Q: What is the starting design, and how does it sit on its target?

A: It is a nanobody against the bacterial flagellar protein FliS. Each chain is numbered sequentially, not by an antibody scheme.

Target: MNIAFARNEYTNTKTNSLSSKAENFEAISFALDQLLNSMQGLRETSDIEQKDSCFEKSLTSIYFLQKCLDFEAGGELAKNLFRVYEFSRQAVLDFVLREKGSENMDKSIEYVTLIKEGWTEIESSL

Starting nanobody: EVQLVESGGGLVQAGGSLRLSCVASGITISGRMMAWYRQPPGNERDWVATIHKSMTWYADSVKGRFTVSRDNAKNTLYLQMNSLEPEDTATYYCWDRKASIWGQGTLVTVSS

The two are predicted to dock like this:
């Protein structure tokens, strides 16, 4: 999965698959920010309590974002976003619990950054 | 002193079930991040399952077959292992993340 693919999926089919009221946009924006910040925190902090908080926040944010996907309305976009989030979930688990996969964490951060950029572009056009 | 003591390992046929226990002393396990790891013969220790607060996570190889849980009143962490396969043969270790403490391990042998 590559960066251009993830960004393109959001910007090309913004409304039907991610159909939302203002509340849904804010909730998804918050979850994307929390996921990005907590994954970066996992990479940066040496404090075990802060790292465990980032671990929890990463996984709960991923769960929420995957739960918000509408596969009926979203088709391939929803499937591709699910795959990016699942990649992120596995990267977080490996990084914390197997102490490996820092490359996949970095890729996950890049993919989520592109998703957030695409989401922000949709939000500003409303 | 913080101690973790595993038990419940043994010999079981493929398709069978076992429940492992990890009794903690010197800490109260409620809400803590704790995990099960396993070391197959001749191989490195690998992650199996984690519990943190009410949340649980599993390695792909055991997902759907193993369940981690705890009984706060007994200060005990459990690993319910169902549909056991010969590849599950390993010494299983209980681990507490904050104290960075391992138990002595309990051997599980799954015969075909």

The nanobody lies against a helical surface. Its Met33, Trp47 and Trp57 cover a hydrophobic patch that includes target Phe55, Leu59, Leu93 and Leu97. Nearby, its Asp46, Lys53, Arg97 and Lys98 form salt bridges with target Arg98, Glu56, Asp52 and Glu49, respectively. All structures and outcomes here come from computation, not from experiment.

Q: Each candidate changes the incumbent, the best nanobody so far. What does Met55Lys do in CDR2, where methionine rests against target Glu56 and Thr60?

A: It ranks far worse, and no reliable binding pose emerges. Despite the acid nearby, a partly buried charge may be costly here.

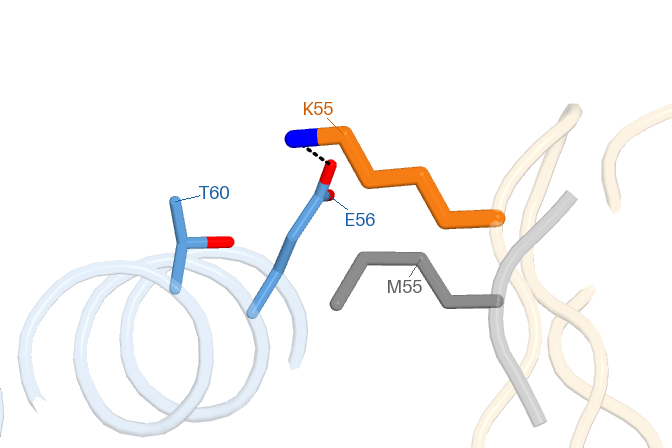
Met55Lys beside target Glu56 and Thr60, with the old side chain gray, the new one orange and target residues blue. In every panel, a dashed line is a polar contact in that particular model; some don't hold up in repeat predictions, and the text doesn't count them.

Q: Lys53, also in CDR2, lies against target Glu56 and pairs with its charge. What about Lys53Tyr?

A: The candidate scores far below the incumbent, with no dependable placement. Tyrosine cannot form the salt bridge, which probably helps anchor the loop.

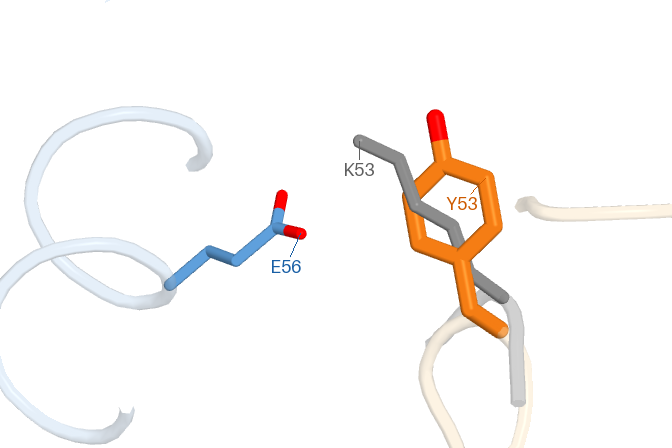
Lys53Tyr with target Glu56.

Q: And Thr50Tyr, where the CDR2 threonine only grazes target Leu97?

A: It is predicted to bind more weakly, and its pose is uncertain. The ring may be too large for the space.

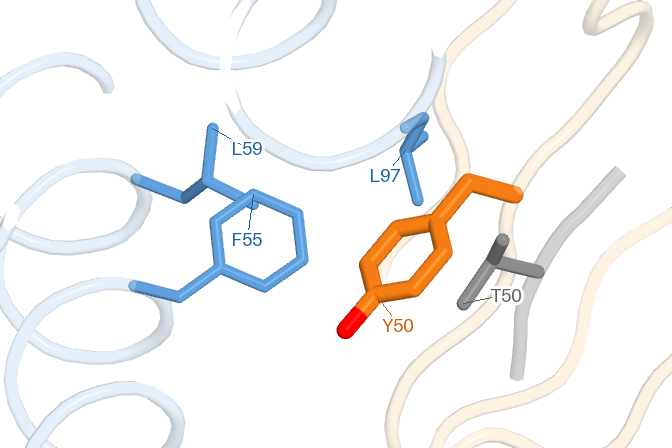
Thr50Tyr near target Phe55, Leu59 and Leu97.

Q: Trp57 in CDR2 covers target Phe55, Leu59 and Leu93. How does Trp57Asp fare?

A: It ranks far better and becomes the incumbent. Aspartate hydrogen-bonds to target Tyr63, forms a salt bridge with Arg89 and still touches Leu93. Nanobody Met55 takes over the contacts with target Phe55 and Leu59, though nanobody Asp60 comes near the like charge of target Glu86. The likely gain is that Asp57 satisfies polar groups at the patch's edge while a neighbor keeps the hydrophobic part covered.

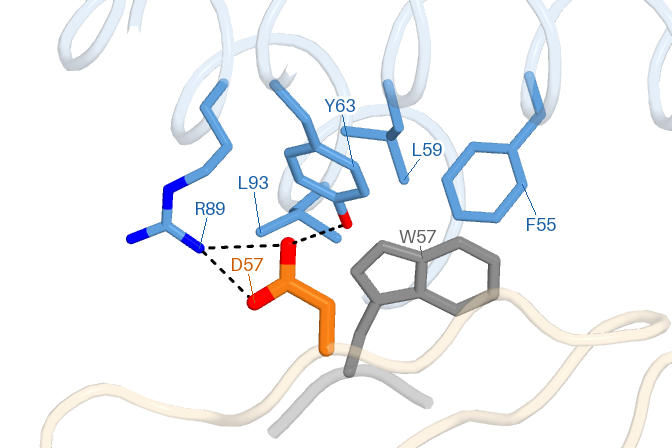
Trp57Asp among target Phe55, Leu59, Tyr63, Arg89 and Leu93.

Q: What about Thr28Asn, Met55Ile and Lys98Ser together? Thr28 in CDR1 has no lasting contact, Met55 now touches target Phe55, Leu59 and Tyr63, and Lys98 in CDR3 pairs with target Glu49.

A: The combination scores above the incumbent and is carried forward. Ile55 settles against target Glu56 and Thr60, while Asn28 and Ser98 make no steady contact. The bridge to Glu49 appears dispensable, but no single change can take the credit.

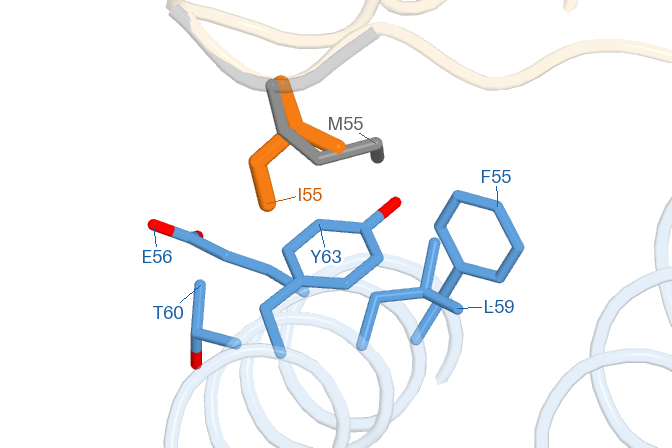
Met55Ile with target Phe55, Glu56, Leu59, Thr60 and Tyr63.

Q: Thr50 now rests on target Leu97, the backbone of Thr56 in CDR2 hydrogen-bonds to target Tyr63, and Asp57 meets Tyr63, Arg89 and Leu93. What comes of Thr50Gly, Thr56Val and Asp57Glu?

A: That candidate is far inferior by the score and has no trustworthy pose. Glycine could leave a gap and loosen the strand, but the three effects cannot be separated.

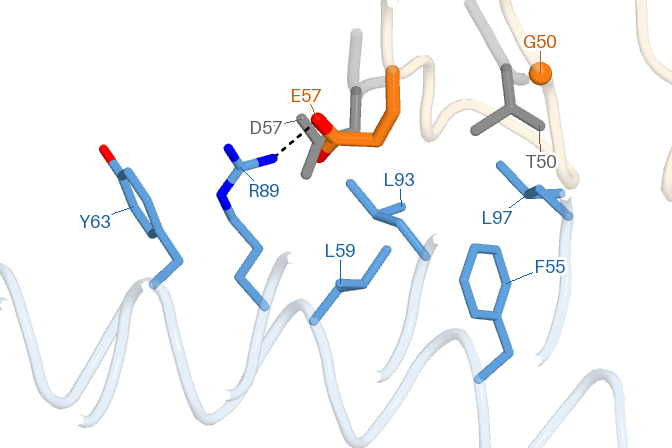
Asp57Glu and Thr50Gly near target Tyr63, Arg89, Leu93 and Leu97.

Q: And Asp57Phe, at the residue linking target Tyr63 and Arg89?

A: It ranks far worse, without a convincing pose. Phenylalanine can supply neither the hydrogen bond nor the salt bridge, which plausibly explains the drop.

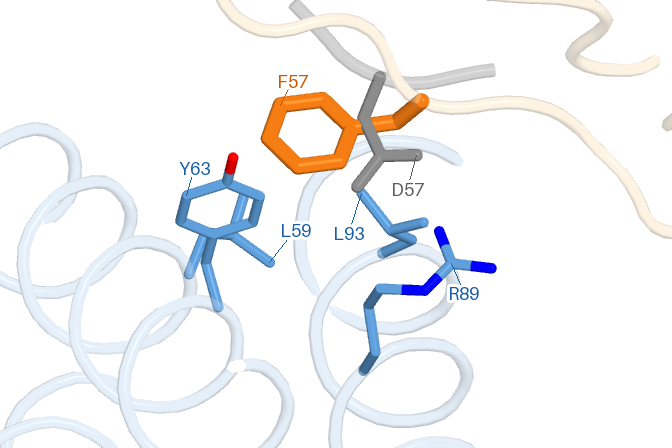
Asp57Phe beside target Leu59, Tyr63, Arg89 and Leu93.

Q: How do Asp57Glu, Tyr58Phe and Arg97Lys do together? Asp57 holds target Tyr63 and Arg89, neighboring Tyr58 brushes Arg89, and Arg97 in CDR3 lies against target Asp52 in a salt bridge.

A: They score about level with the incumbent, which stays. Glu57 keeps aspartate's polar links, Lys97 still pairs with Asp52, and Phe58 has no steady contact. Nanobody His52 gains contact with target Phe55, while Asp60 loses both a bridge to target Arg89 and its unfavorable proximity to Glu86. Preserving the charges seems to preserve the main pairings.

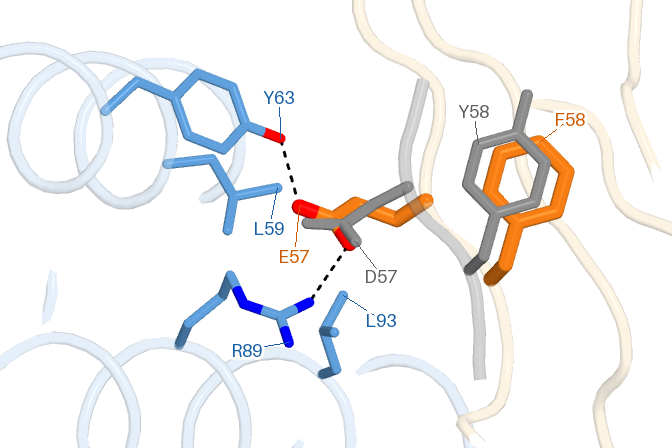
Asp57Glu and Tyr58Phe near target Tyr63, Arg89 and Leu93.

Q: Met33 in CDR1 nestles against target Phe55 and Leu97. What does Met33Asn do?

A: Predicted binding is much weaker, and the pose is unresolved. A short polar side chain probably covers these hydrophobic residues poorly.

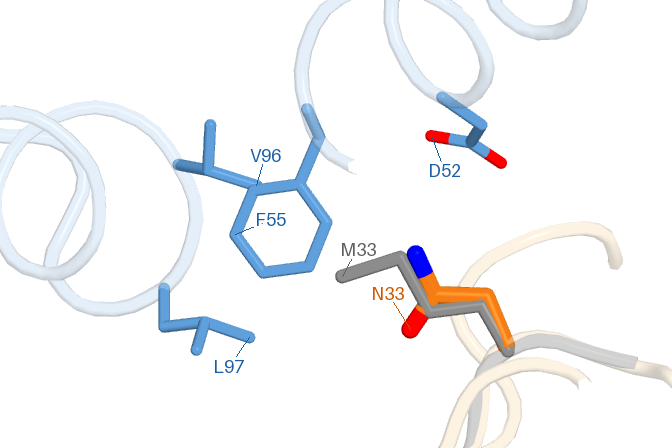
Met33Asn laid onto the incumbent's pose, with target Asp52, Phe55, Val96 and Leu97.

Q: What about Tyr58Phe alone, given tyrosine's faint contact with target Arg89?

A: It ranks about the same and is not kept. Phenylalanine also just skims Arg89, so the hydroxyl seems to contribute little.

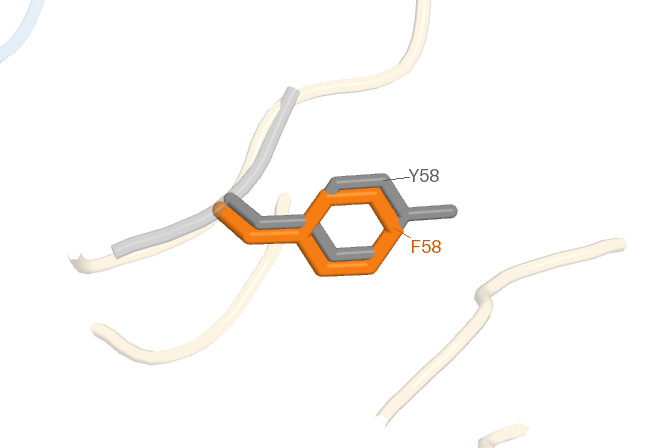
Tyr58Phe, with no target residue near enough to draw.

Q: Ile55 touches target Glu56 and Thr60, Thr56 bonds through its backbone to target Tyr63, and Asp57 links Tyr63 and Arg89. How do Ile55Val, Thr56Gly and Asp57Glu fare?

A: Together they score far below the incumbent and yield no reliable pose. Since Glu57 is tolerated in another combination, suspicion falls on reduced packing at 55 or added flexibility at 56, though neither is isolated.

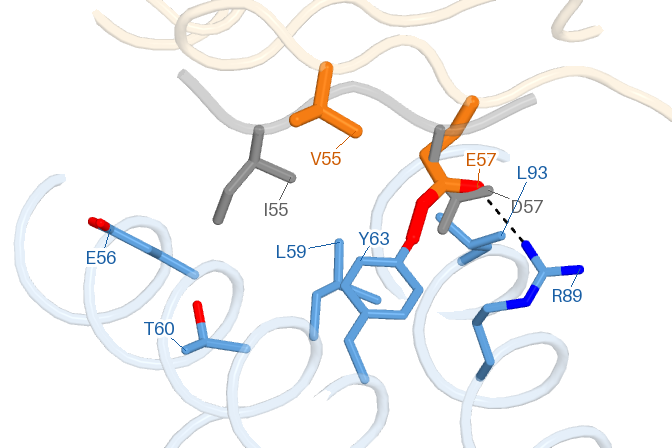
Asp57Glu and Ile55Val with target Glu56, Thr60, Tyr63 and Arg89.

Q: And Arg97Gly, where arginine pairs with target Asp52?

A: It is predicted to bind far more weakly, with no clear placement. Glycine removes both packing and charge. The lysine candidate keeps the bridge and holds its rank, suggesting that the charge matters.

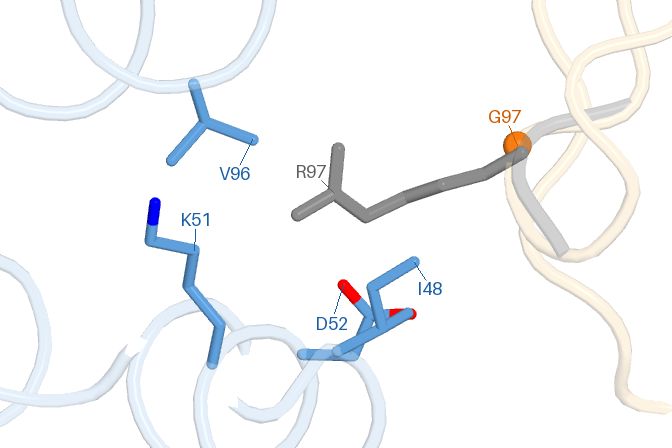
Arg97Gly laid onto the incumbent's pose, near target Ile48, Lys51, Asp52 and Val96.

Q: What happens with Asp57Lys, given aspartate's contacts with target Tyr63, Arg89 and Leu93?

A: It ranks far worse. The pose shifts, and lysine instead hydrogen-bonds to target Gln90, pairs with Asp94 and touches Leu93 and Leu97. Other contacts form too, but nanobody Met33 leaves target Phe55, Tyr37 loses its hydrogen bond to the target Leu97 backbone, and Asp46 loses target Arg98. Repulsion from Arg89 may drive the move, and the new contacts apparently fail to compensate.

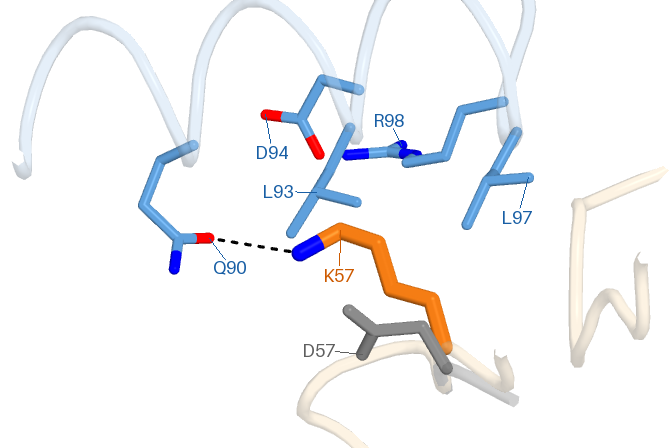
Asp57Lys, with the old binder laid onto the new pose, near target Gln90, Leu93, Asp94 and Leu97.

Q: Ala59 in CDR2 scarcely reaches target Arg98. What about Ala59Glu?

A: The ranking is essentially unchanged, so the incumbent stays. Glutamate remains in marginal contact and forms no salt bridge. An opposite charge nearby is evidently not enough.

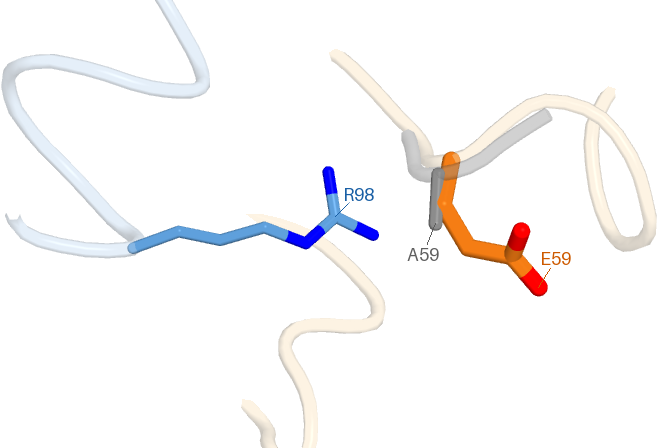
Ala59Glu with target Arg98.

Q: And Met33Ile, at the methionine touching target Phe55 and Leu97?

A: It is far inferior by the score. Isoleucine touches target Asp52 and Phe55, and nanobody Trp95 picks up Leu97. However, nanobody Asp46 and Trp47 lose target Arg98, and Asp57 loses target Leu93. Since asparagine also fares badly, the site may need methionine's flexible reach as well as its hydrophobicity.

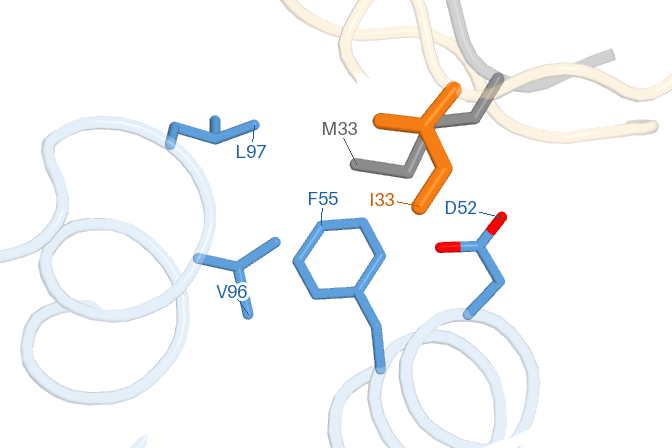
Met33Ile among target Asp52, Phe55, Val96 and Leu97.

Q: His52 in CDR2 lightly touches target Asp52, Phe55 and Glu56. What does His52Phe do?

A: It ranks better and becomes the incumbent. Phenylalanine makes fuller contact with all three, while nanobody Met33 trades target Leu97 for Asp52. The larger, less polar ring probably fills the space beside Phe55 more completely.

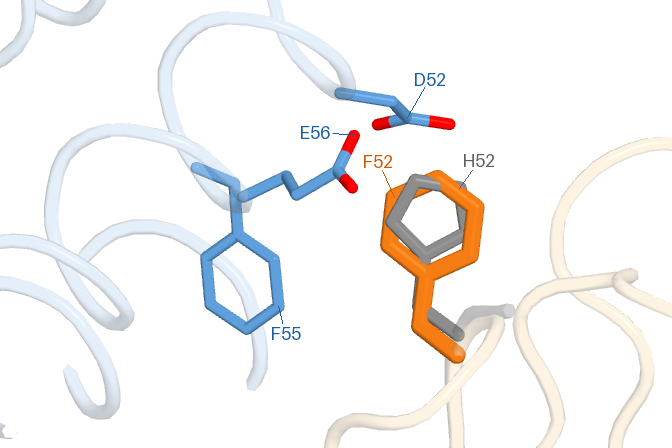
His52Phe with target Asp52, Phe55 and Glu56.

Q: Which design is best overall?

A: It is the one carrying Thr28Asn, His52Phe, Met55Ile, Trp57Asp and Lys98Ser. It scores far above the start, and its interface is predicted with confidence.

Final nanobody: EVQLVESGGGLVQAGGSLRLSCVASGINISGRMMAWYRQPPGNERDWVATIFKSITDYADSVKGRFTVSRDNAKNTLYLQMNSLEPEDTATYYCWDRSASIWGQGTLVTVSS

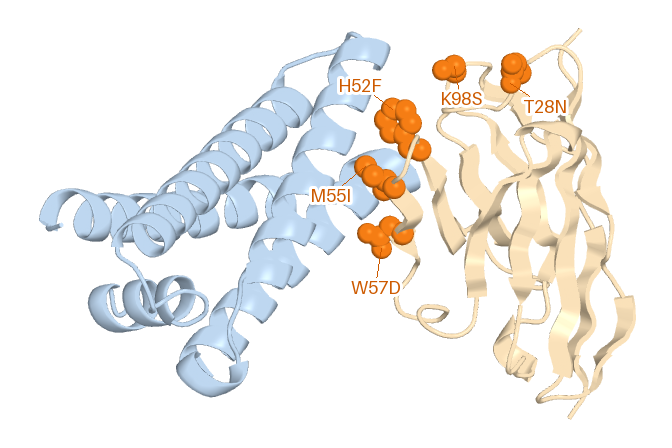
The final complex, with the target pale blue, the nanobody pale orange and side chains that differ from the start as orange spheres.

Q: What does this target want from a binder?

A: The predictions favor a hydrophobic center with matched charges around it. Nanobody Met33 and Phe52 cover target Phe55, Ile55 lies along Glu56, Leu59, Thr60 and Tyr63, and Trp47 and Thr50 meet Leu97. Around them, the predictions favor an acid at nanobody position 57 for target Tyr63 and Arg89, lysine at 53 for Glu56, and a positive residue at 97 for Asp52. Framework Tyr37 and Asp46 hold the target's Leu97 backbone and Arg98, though neither is varied here. Positions 58 and 59 tolerate the changes tried.

The predictions disfavor lysine at 55, tyrosine at 50 or 53, asparagine or isoleucine at 33, glycine at 97, and aromatic or positive side chains at 57. Changing Thr56 also calls for caution, although that evidence comes only from combinations.